Interviewer: What is the target, and where does the binder sit?

Designer: The target is peptidyl-prolyl cis-trans isomerase C, an enzyme that speeds rotation about peptide bonds preceding proline. The binder, a nanobody, is modelled on a largely hydrophobic site formed by strands, helices and loops. All structures and effects here come from computation, with none measured by experiment.

Interviewer: The target sequence is: MFKTAAAVHILVKHKEQAEDIIKQLNNGANFGALAKRYSSCPSAKKGGDLGEFKRGQMVPQFDKVAFSGELLVPHLVKTKFGWHVVKVLYRT

The starting nanobody is: QLQLVESGGGLVQAGGSMRLSCAASGTISNYYMGWHRQAPGKQRELVAKIWGGSTYYDDSVKGRFTISRDNTKNTVYLQMNSLKVEDTAVYYCAAGLPVSNRPEYWGQGTQVTVSS

The two are predicted to dock like this:
């Protein structure tokens, strides 16, 4: 069982914005640049980087993707804060 | 890095009002903000939080307490009306990333004492 994950994310208000961001990522856009441009999370200044975090540190919908989702691909996650585009970098 | 400092606590008679302030060392506009309290011998509990114009209140304070924020002053407020003796506690300001289950940043707390 992995105890720690590292991820980047972009938080936007509308699902359509998140879906467009995923399209741009799949076409080779830089995650950090999109985060700085579009994300409403303070992590935007660090290109969406959340660093390492432990299980349960993030809200449940995010935690599930962080610890069970495919690495290095964008995931669409809805939370009480809005729509997240999440890329899980590694687990340990 | 974000530092939070509460002020405005003190002694107040039951039925009275009090306003707490929380000054932040930096920009708070993209954080969710909240107030928690810890009464003697009890666990710390969420009182109110605010994110993107939405607010949440514990049932014990709903209708009596109001959370608000002034992003230009990097300050969060808790207006407490119709205070009861059971509102006596240390009140903490908190800030969290809008992905976090619990706040990452906490103030030192300010004492509120409601006397009968």
């Amino acid at each position: 069982m992995f105890k720690t994950a590292a991820a980047v994310h972009i938080l936007v208000k509308h699902k359509e914005q998140a879906e467009d961001i995923i399209k741009q990522l799949n076409n080779g856009a830089n995650f950090g640049a999109l985060a700085k441009r579009y994300s409403s999370c303070p992590s935007a200044k660090k290109g969406g980087d959340l660093g390492e975090f432990k299980r349960g540190q993030m809200v449940p919908q995010f935690d599930k993707v962080a610890f069970s989702g495919e690495l290095l691909v964008p995931h669409l996650v809805k939370t009480k804060f809005g729509w997240h585009v999440v890329k899980v970098l590694y687990r340990t | 890095q974000l530092q939070l400092v509460e002020s405005g606590g003190g002694l107040v008679q039951a039925g009275g009002s009090m306003r707490l302030s929380c000054a932040a060392s930096g920009t708070i506009s993209n954080y969710y903000m909240g107030w928690h309290r810890q009464a003697p011998g009890k666990q710390r509990e969420l009182v109110a939080k605010i994110w993107g114009g939405s607010t949440y209140y514990d049932d014990s304070v709903k209708g009596r307490f109001t959370i608000s924020r002034d992003n230009t002053k990097n300050t969060v407020y808790l207006q407490m009306n119709s205070l009861k003796v059971e509102d006596t506690a240390v009140y903490y300001c908190a800030a969290g990333l809008p992905v976090s289950n619990r706040p990452e940043y906490w103030g030192q707390g300010t004492q509120v004492t409601v006397s009968s």

How do they meet?

Designer: Numbering runs sequentially along each chain, without an antibody scheme. The binder's CDR3 lies across target residues including Leu11, Cys41, Met58 and Phe62. CDR1 touches the target's Ser40, Pro42 and Phe81, while CDR2 sits by its Leu11, Lys80 and Phe81. Each round starts from the best design so far, the baseline.

Interviewer: The first is N30M+V99I. Binder Asn30 touches target Ser40 and Pro42. Binder Val99 nestles among target His9, Leu50, Met58, Phe62 and His84, with a backbone hydrogen bond to Val59. Is predicted binding impaired?

Designer: Yes, severely. The variant has no reliable pose. Isoleucine may overfill the pocket, but with both changes made together, neither can be singled out.

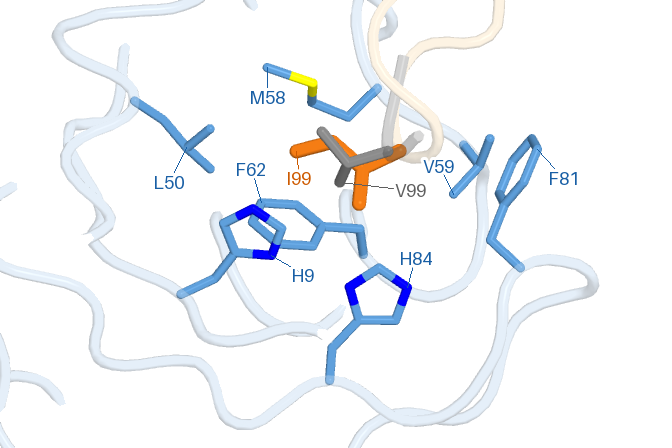
V99I, with the old side chain gray, the new one orange, and target residues including His9, Met58 and Phe62 blue. Each close-up shows one of several predicted models, with close polar atoms joined by dashes; only those that persist from model to model count as bonds in the text.

Interviewer: Binder Tyr31 rests against target Pro42. Would the nanobody be expected to bind better or worse after Y31A?

Designer: Far worse, apparently, and it can't be placed with confidence. Aromatic rings stack well on proline, and alanine's methyl probably can't replace that surface.

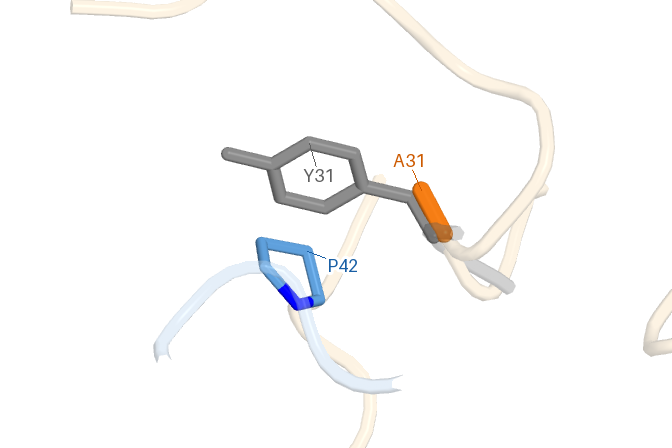
Y31A laid onto the earlier design's pose, beside target Pro42.

Interviewer: Binder Ser100, in CDR3, only grazes target Gln57, Met58, Val59 and Phe81. How does S100I stack up against the baseline on predicted binding?

Designer: Behind it. Isoleucine does settle against target Met58, so added contact alone isn't enough. Perhaps its bulk strains the loop.

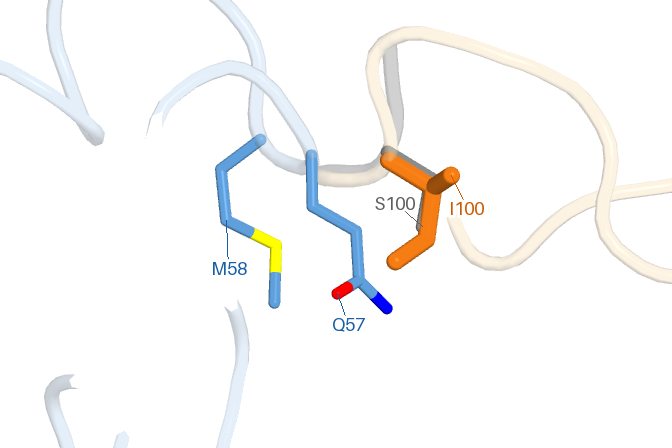
S100I with target Gln57 and Met58.

Interviewer: L97I+S100T alters that same serine and binder Leu97, which lies against target Cys41 and Pro42. Could it cost the binder some grip?

Designer: No, the predicted grip tightens, and this becomes the baseline. Ile97 keeps leucine's partners, Thr100 still only skims the target, and binder Asn101 gains a hydrogen bond to the backbone of target Met58. These beta-branched side chains may steady CDR3, though their contributions can't be separated.

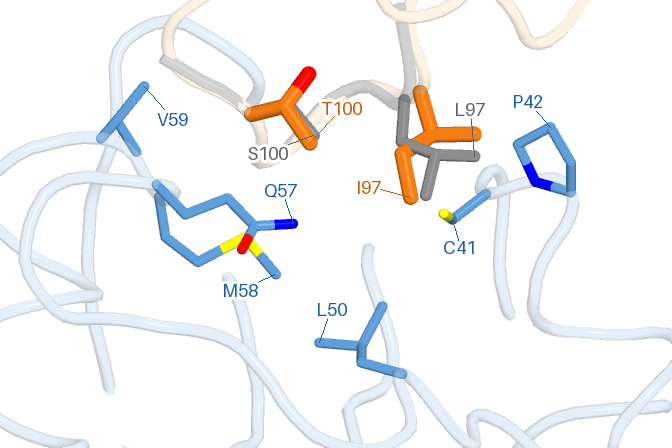
L97I+S100T with target residues including Cys41, Pro42, Gln57 and Met58.

Interviewer: Binder Pro98 fits against target Leu11, Cys41, Pro42 and Phe81. Is modelled binding impaired by P98L?

Designer: Yes, badly, and no dependable pose emerges. Proline offers a compact ring and restrains the backbone, so leucine probably disturbs both the fit and the loop's shape.

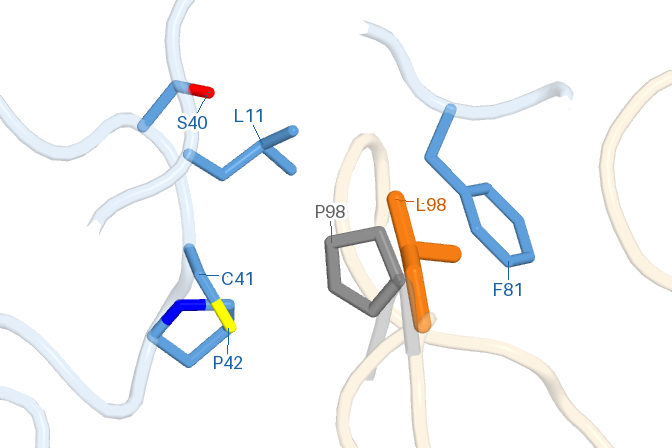
P98L amid target Leu11, Cys41, Pro42 and Phe81.

Interviewer: Binder Thr100 brushes target Gln57, Met58, Val59 and Phe81. Would binding be better or worse after T100M?

Designer: Worse, by prediction. Methionine reaches target Met58, while binder Ile97 loses contact with target Cys41. As with isoleucine, a larger hydrophobic group here may unsettle the loop.

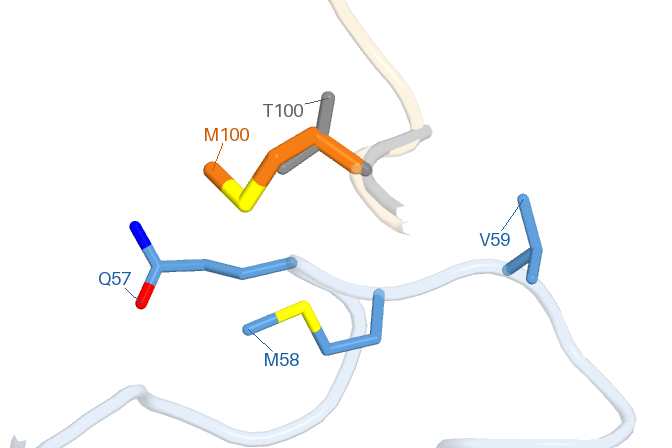
T100M with target Gln57, Met58 and Val59.

Interviewer: Binder Tyr56, in CDR2, has no consistent contact with the target. How does Y56D compare with the baseline?

Designer: It comes out ahead on predicted binding and is carried forward. Aspartate makes no consistent contact either, so the contacts don't explain the gain.

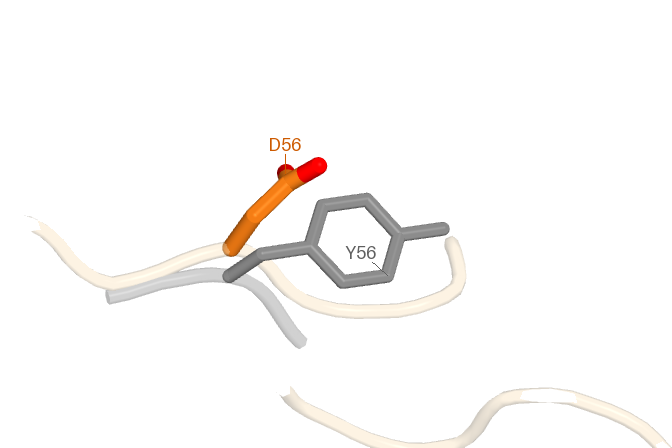
Y56D, with no target residue near enough to draw.

Interviewer: Binder Trp51, also in CDR2, lies against target Leu11 and Phe81 and hydrogen-bonds to the Phe81 backbone. Could W51D cost some grip?

Designer: Yes, the computed grip loosens. Aspartate still touches Phe81, but the Leu11 contact and the hydrogen bond disappear. Tryptophan probably suits this spot because it combines a broad nonpolar face with a hydrogen-bond donor.

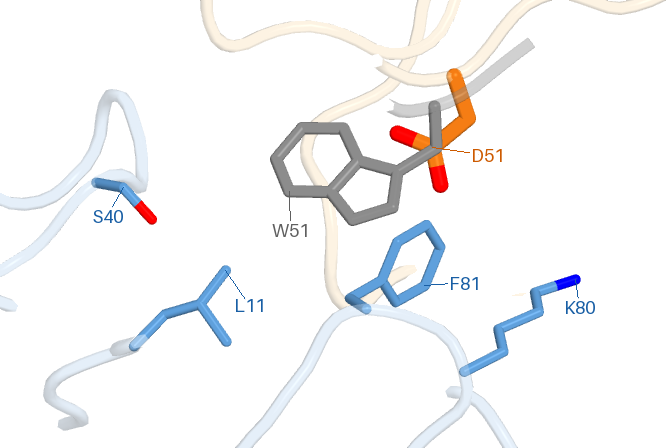
W51D with target Leu11, Ser40, Lys80 and Phe81.

Interviewer: Binder Lys49, in CDR2, sits near another positive charge, target Lys80. Is binding impaired by K49D?

Designer: Not at all; it's predicted to be enhanced, and the change joins the baseline. Asp49 makes only glancing contact with Lys80, so relief from repulsion is a likelier explanation than a firm salt bridge.

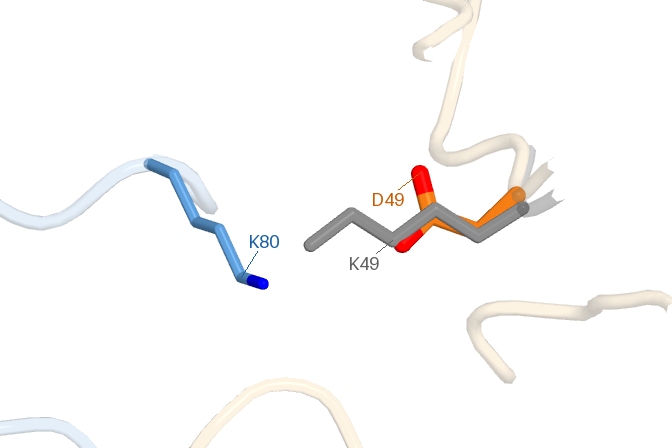
K49D beside target Lys80.

Interviewer: Binder Tyr32, in CDR1, leans on target Phe81. Would the nanobody bind better or worse after Y32M?

Designer: Worse, according to the prediction. Methionine touches both Lys80 and Phe81 on the target, and binder Thr100 now meets target Met58. A flexible chain may be a poor substitute for ring-to-ring packing.

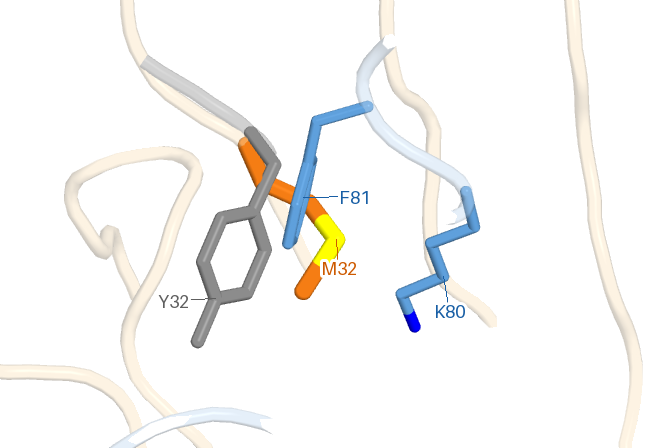
Y32M with target Lys80 and Phe81.

Interviewer: Back to binder Pro98, among target Leu11, Cys41, Pro42 and Phe81. How does P98T stack up against the baseline?

Designer: Far behind on computed binding. Threonine keeps Leu11 and Phe81 but loses Cys41 and Pro42. Binder Ile97 also lets go of Cys41, while binder Thr100 picks up target Met58. Together with the leucine result, this suggests that proline's particular shape holds the loop in place.

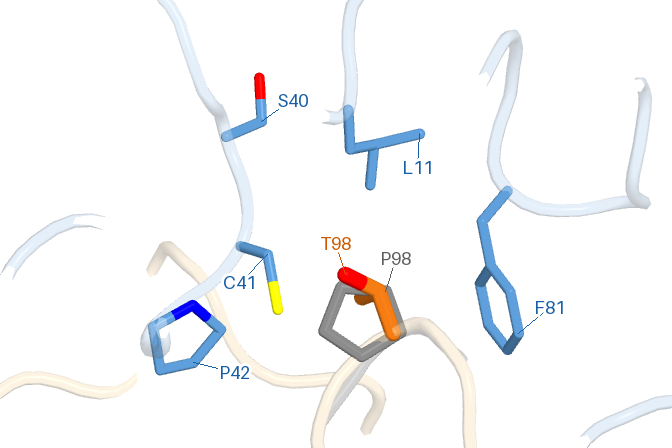
P98T amid target Leu11, Cys41, Pro42 and Phe81.

Interviewer: Binder Asn101, in CDR3, hydrogen-bonds to the backbones of target Gly56 and Gln57 and touches Met58. Could N101G cost the binder some grip?

Designer: No, the expected grip stays about as before, and the baseline keeps asparagine. Glycine retains the backbone-to-backbone bond with Gln57, which needs no side chain. The other contacts go, but binder Thr100 gains one with Met58, possibly compensating.

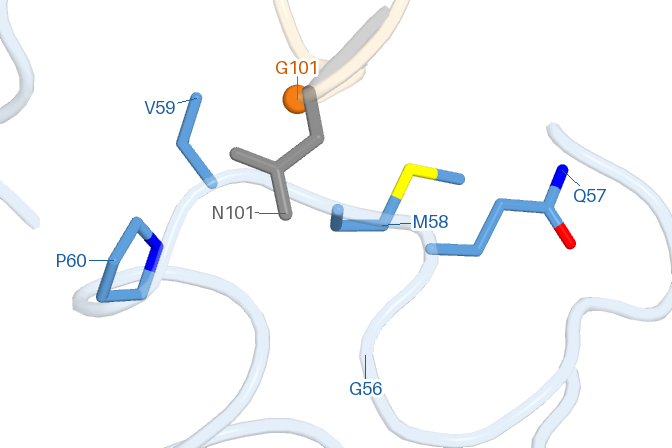
N101G with target Gly56, Gln57 and Met58.

Interviewer: Y32L again replaces the binder tyrosine lying against target Phe81. Is predicted binding impaired?

Designer: Yes, greatly. Leucine still touches Phe81, and new contacts appear: binder Asp49 forms a salt bridge with target Lys80, while binder Thr100 hydrogen-bonds to the backbone of target Gln57. Meanwhile, binder Asn101 shifts its packing from target Met58 to Gln57, and binder Pro98 loses target Pro42. Since methionine also falls short, the flat ring may help seat the whole binder.

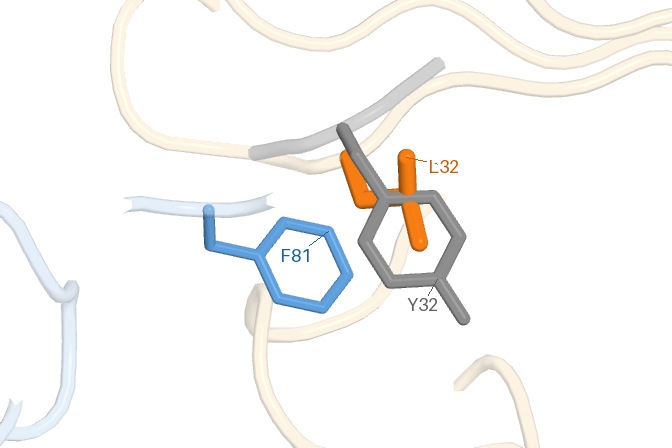
Y32L beside target Phe81.

Interviewer: Y31S replaces the binder ring that rests on target Pro42. Would binding be better or worse?

Designer: Much worse, as modelled. Serine finds no lasting contact, and binder Asn30 loses target Ser40. Target Lys80 gains a hydrogen bond and packing from binder Tyr32, plus a salt bridge from binder Asp49, without making up the loss. Like alanine, serine is probably too small to cover Pro42.

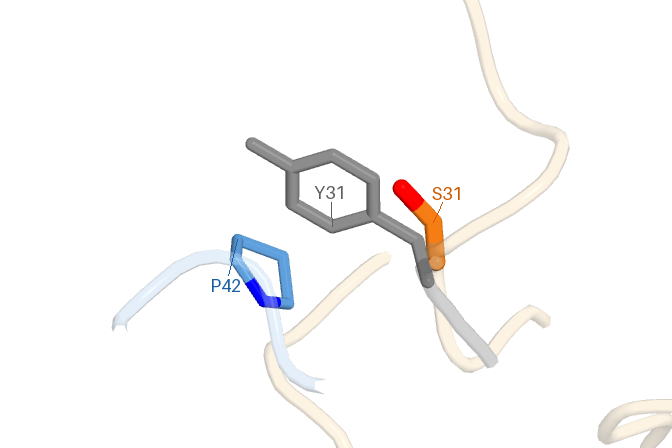
Y31S beside target Pro42.

Interviewer: Binder Ile97 contacts target Cys41 and Pro42. How does I97M compare with the baseline on predicted binding?

Designer: Roughly level, so isoleucine stays. Methionine reaches the same partners, suggesting that this position accepts similarly sized hydrophobic side chains of different shapes.

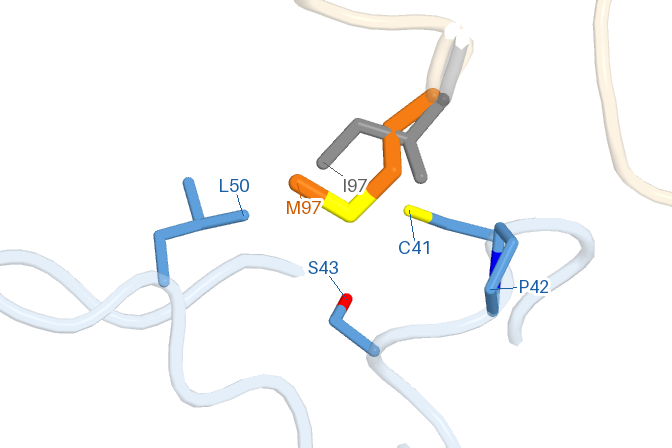
I97M with target Cys41, Pro42, Ser43 and Leu50.

Interviewer: Y31F removes the hydroxyl from binder Tyr31, the partner of target Pro42. Could that cost some grip?

Designer: No, the predicted grip is about the same, and tyrosine remains in the baseline. Phenylalanine still rests on Pro42. Set beside alanine and serine, this points to the ring as the useful part, with the hydroxyl dispensable.

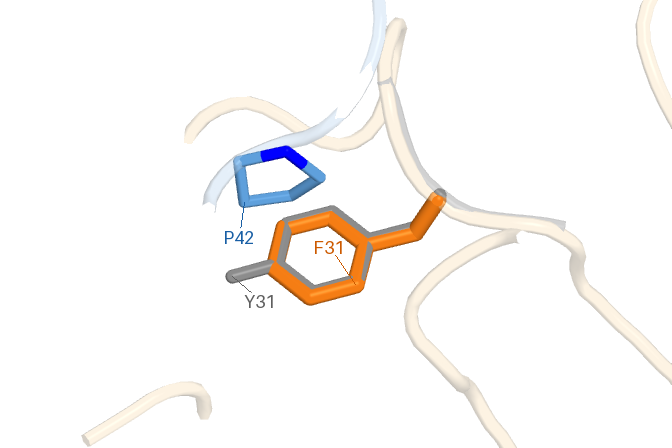
Y31F beside target Pro42.

Interviewer: Binder Asp49 just grazes target Lys80. Is binding impaired by D49F?

Designer: No, it's predicted to be preserved, and aspartate stays. Phenylalanine leans on target Phe81 instead. A neutral residue doing about as well suggests that the earlier gain comes mainly from removing lysine's charge, though the new packing could offset some lost attraction.

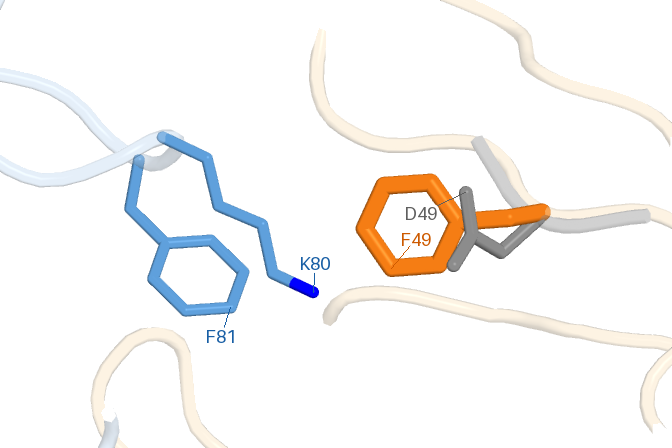
D49F with target Lys80 and Phe81.

Interviewer: Which design is best overall?

Designer: The one carrying K49D+Y56D+L97I+S100T. Its predicted binding is far better than the starting design's, and its interface is modelled with confidence.

Its sequence is: QLQLVESGGGLVQAGGSMRLSCAASGTISNYYMGWHRQAPGKQRELVADIWGGSTDYDDSVKGRFTISRDNTKNTVYLQMNSLKVEDTAVYYCAAGIPVTNRPEYWGQGTQVTVSS

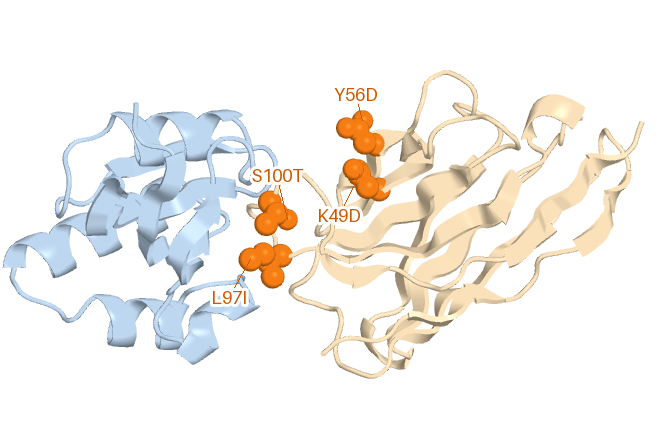
The whole final complex, with the target pale blue, the binder pale orange, and side chains that differ from the start as orange spheres.

Interviewer: So what does this target want from a binder?

Designer: The predictions favor a closely fitted hydrophobic CDR3 flanked by aromatic rings. On the binder, that means proline at 98 and a hydrophobic residue such as isoleucine or methionine at 97, both against target Cys41 and Pro42. Binder Val99 fills the pocket around target Met58 and Phe62, although no single change tests it. Position 101 hydrogen-bonds to the target through its backbone, and its side chain appears optional.

Around that loop, they favor tyrosine or phenylalanine at binder position 31 over target Pro42, tyrosine at 32 against target Phe81, and tryptophan at 51 across target Leu11 and Phe81. Binder position 100 does best small and polar, position 49 takes aspartate or phenylalanine, and aspartate is preferred to tyrosine at 56 for reasons the contacts don't reveal.

They disfavor a positive charge beside target Lys80, bulky hydrophobic residues at binder position 100, and replacing the proline or those aromatic rings. Extra contacts elsewhere, even salt bridges, do not restore predicted binding in the variants that lose those central features.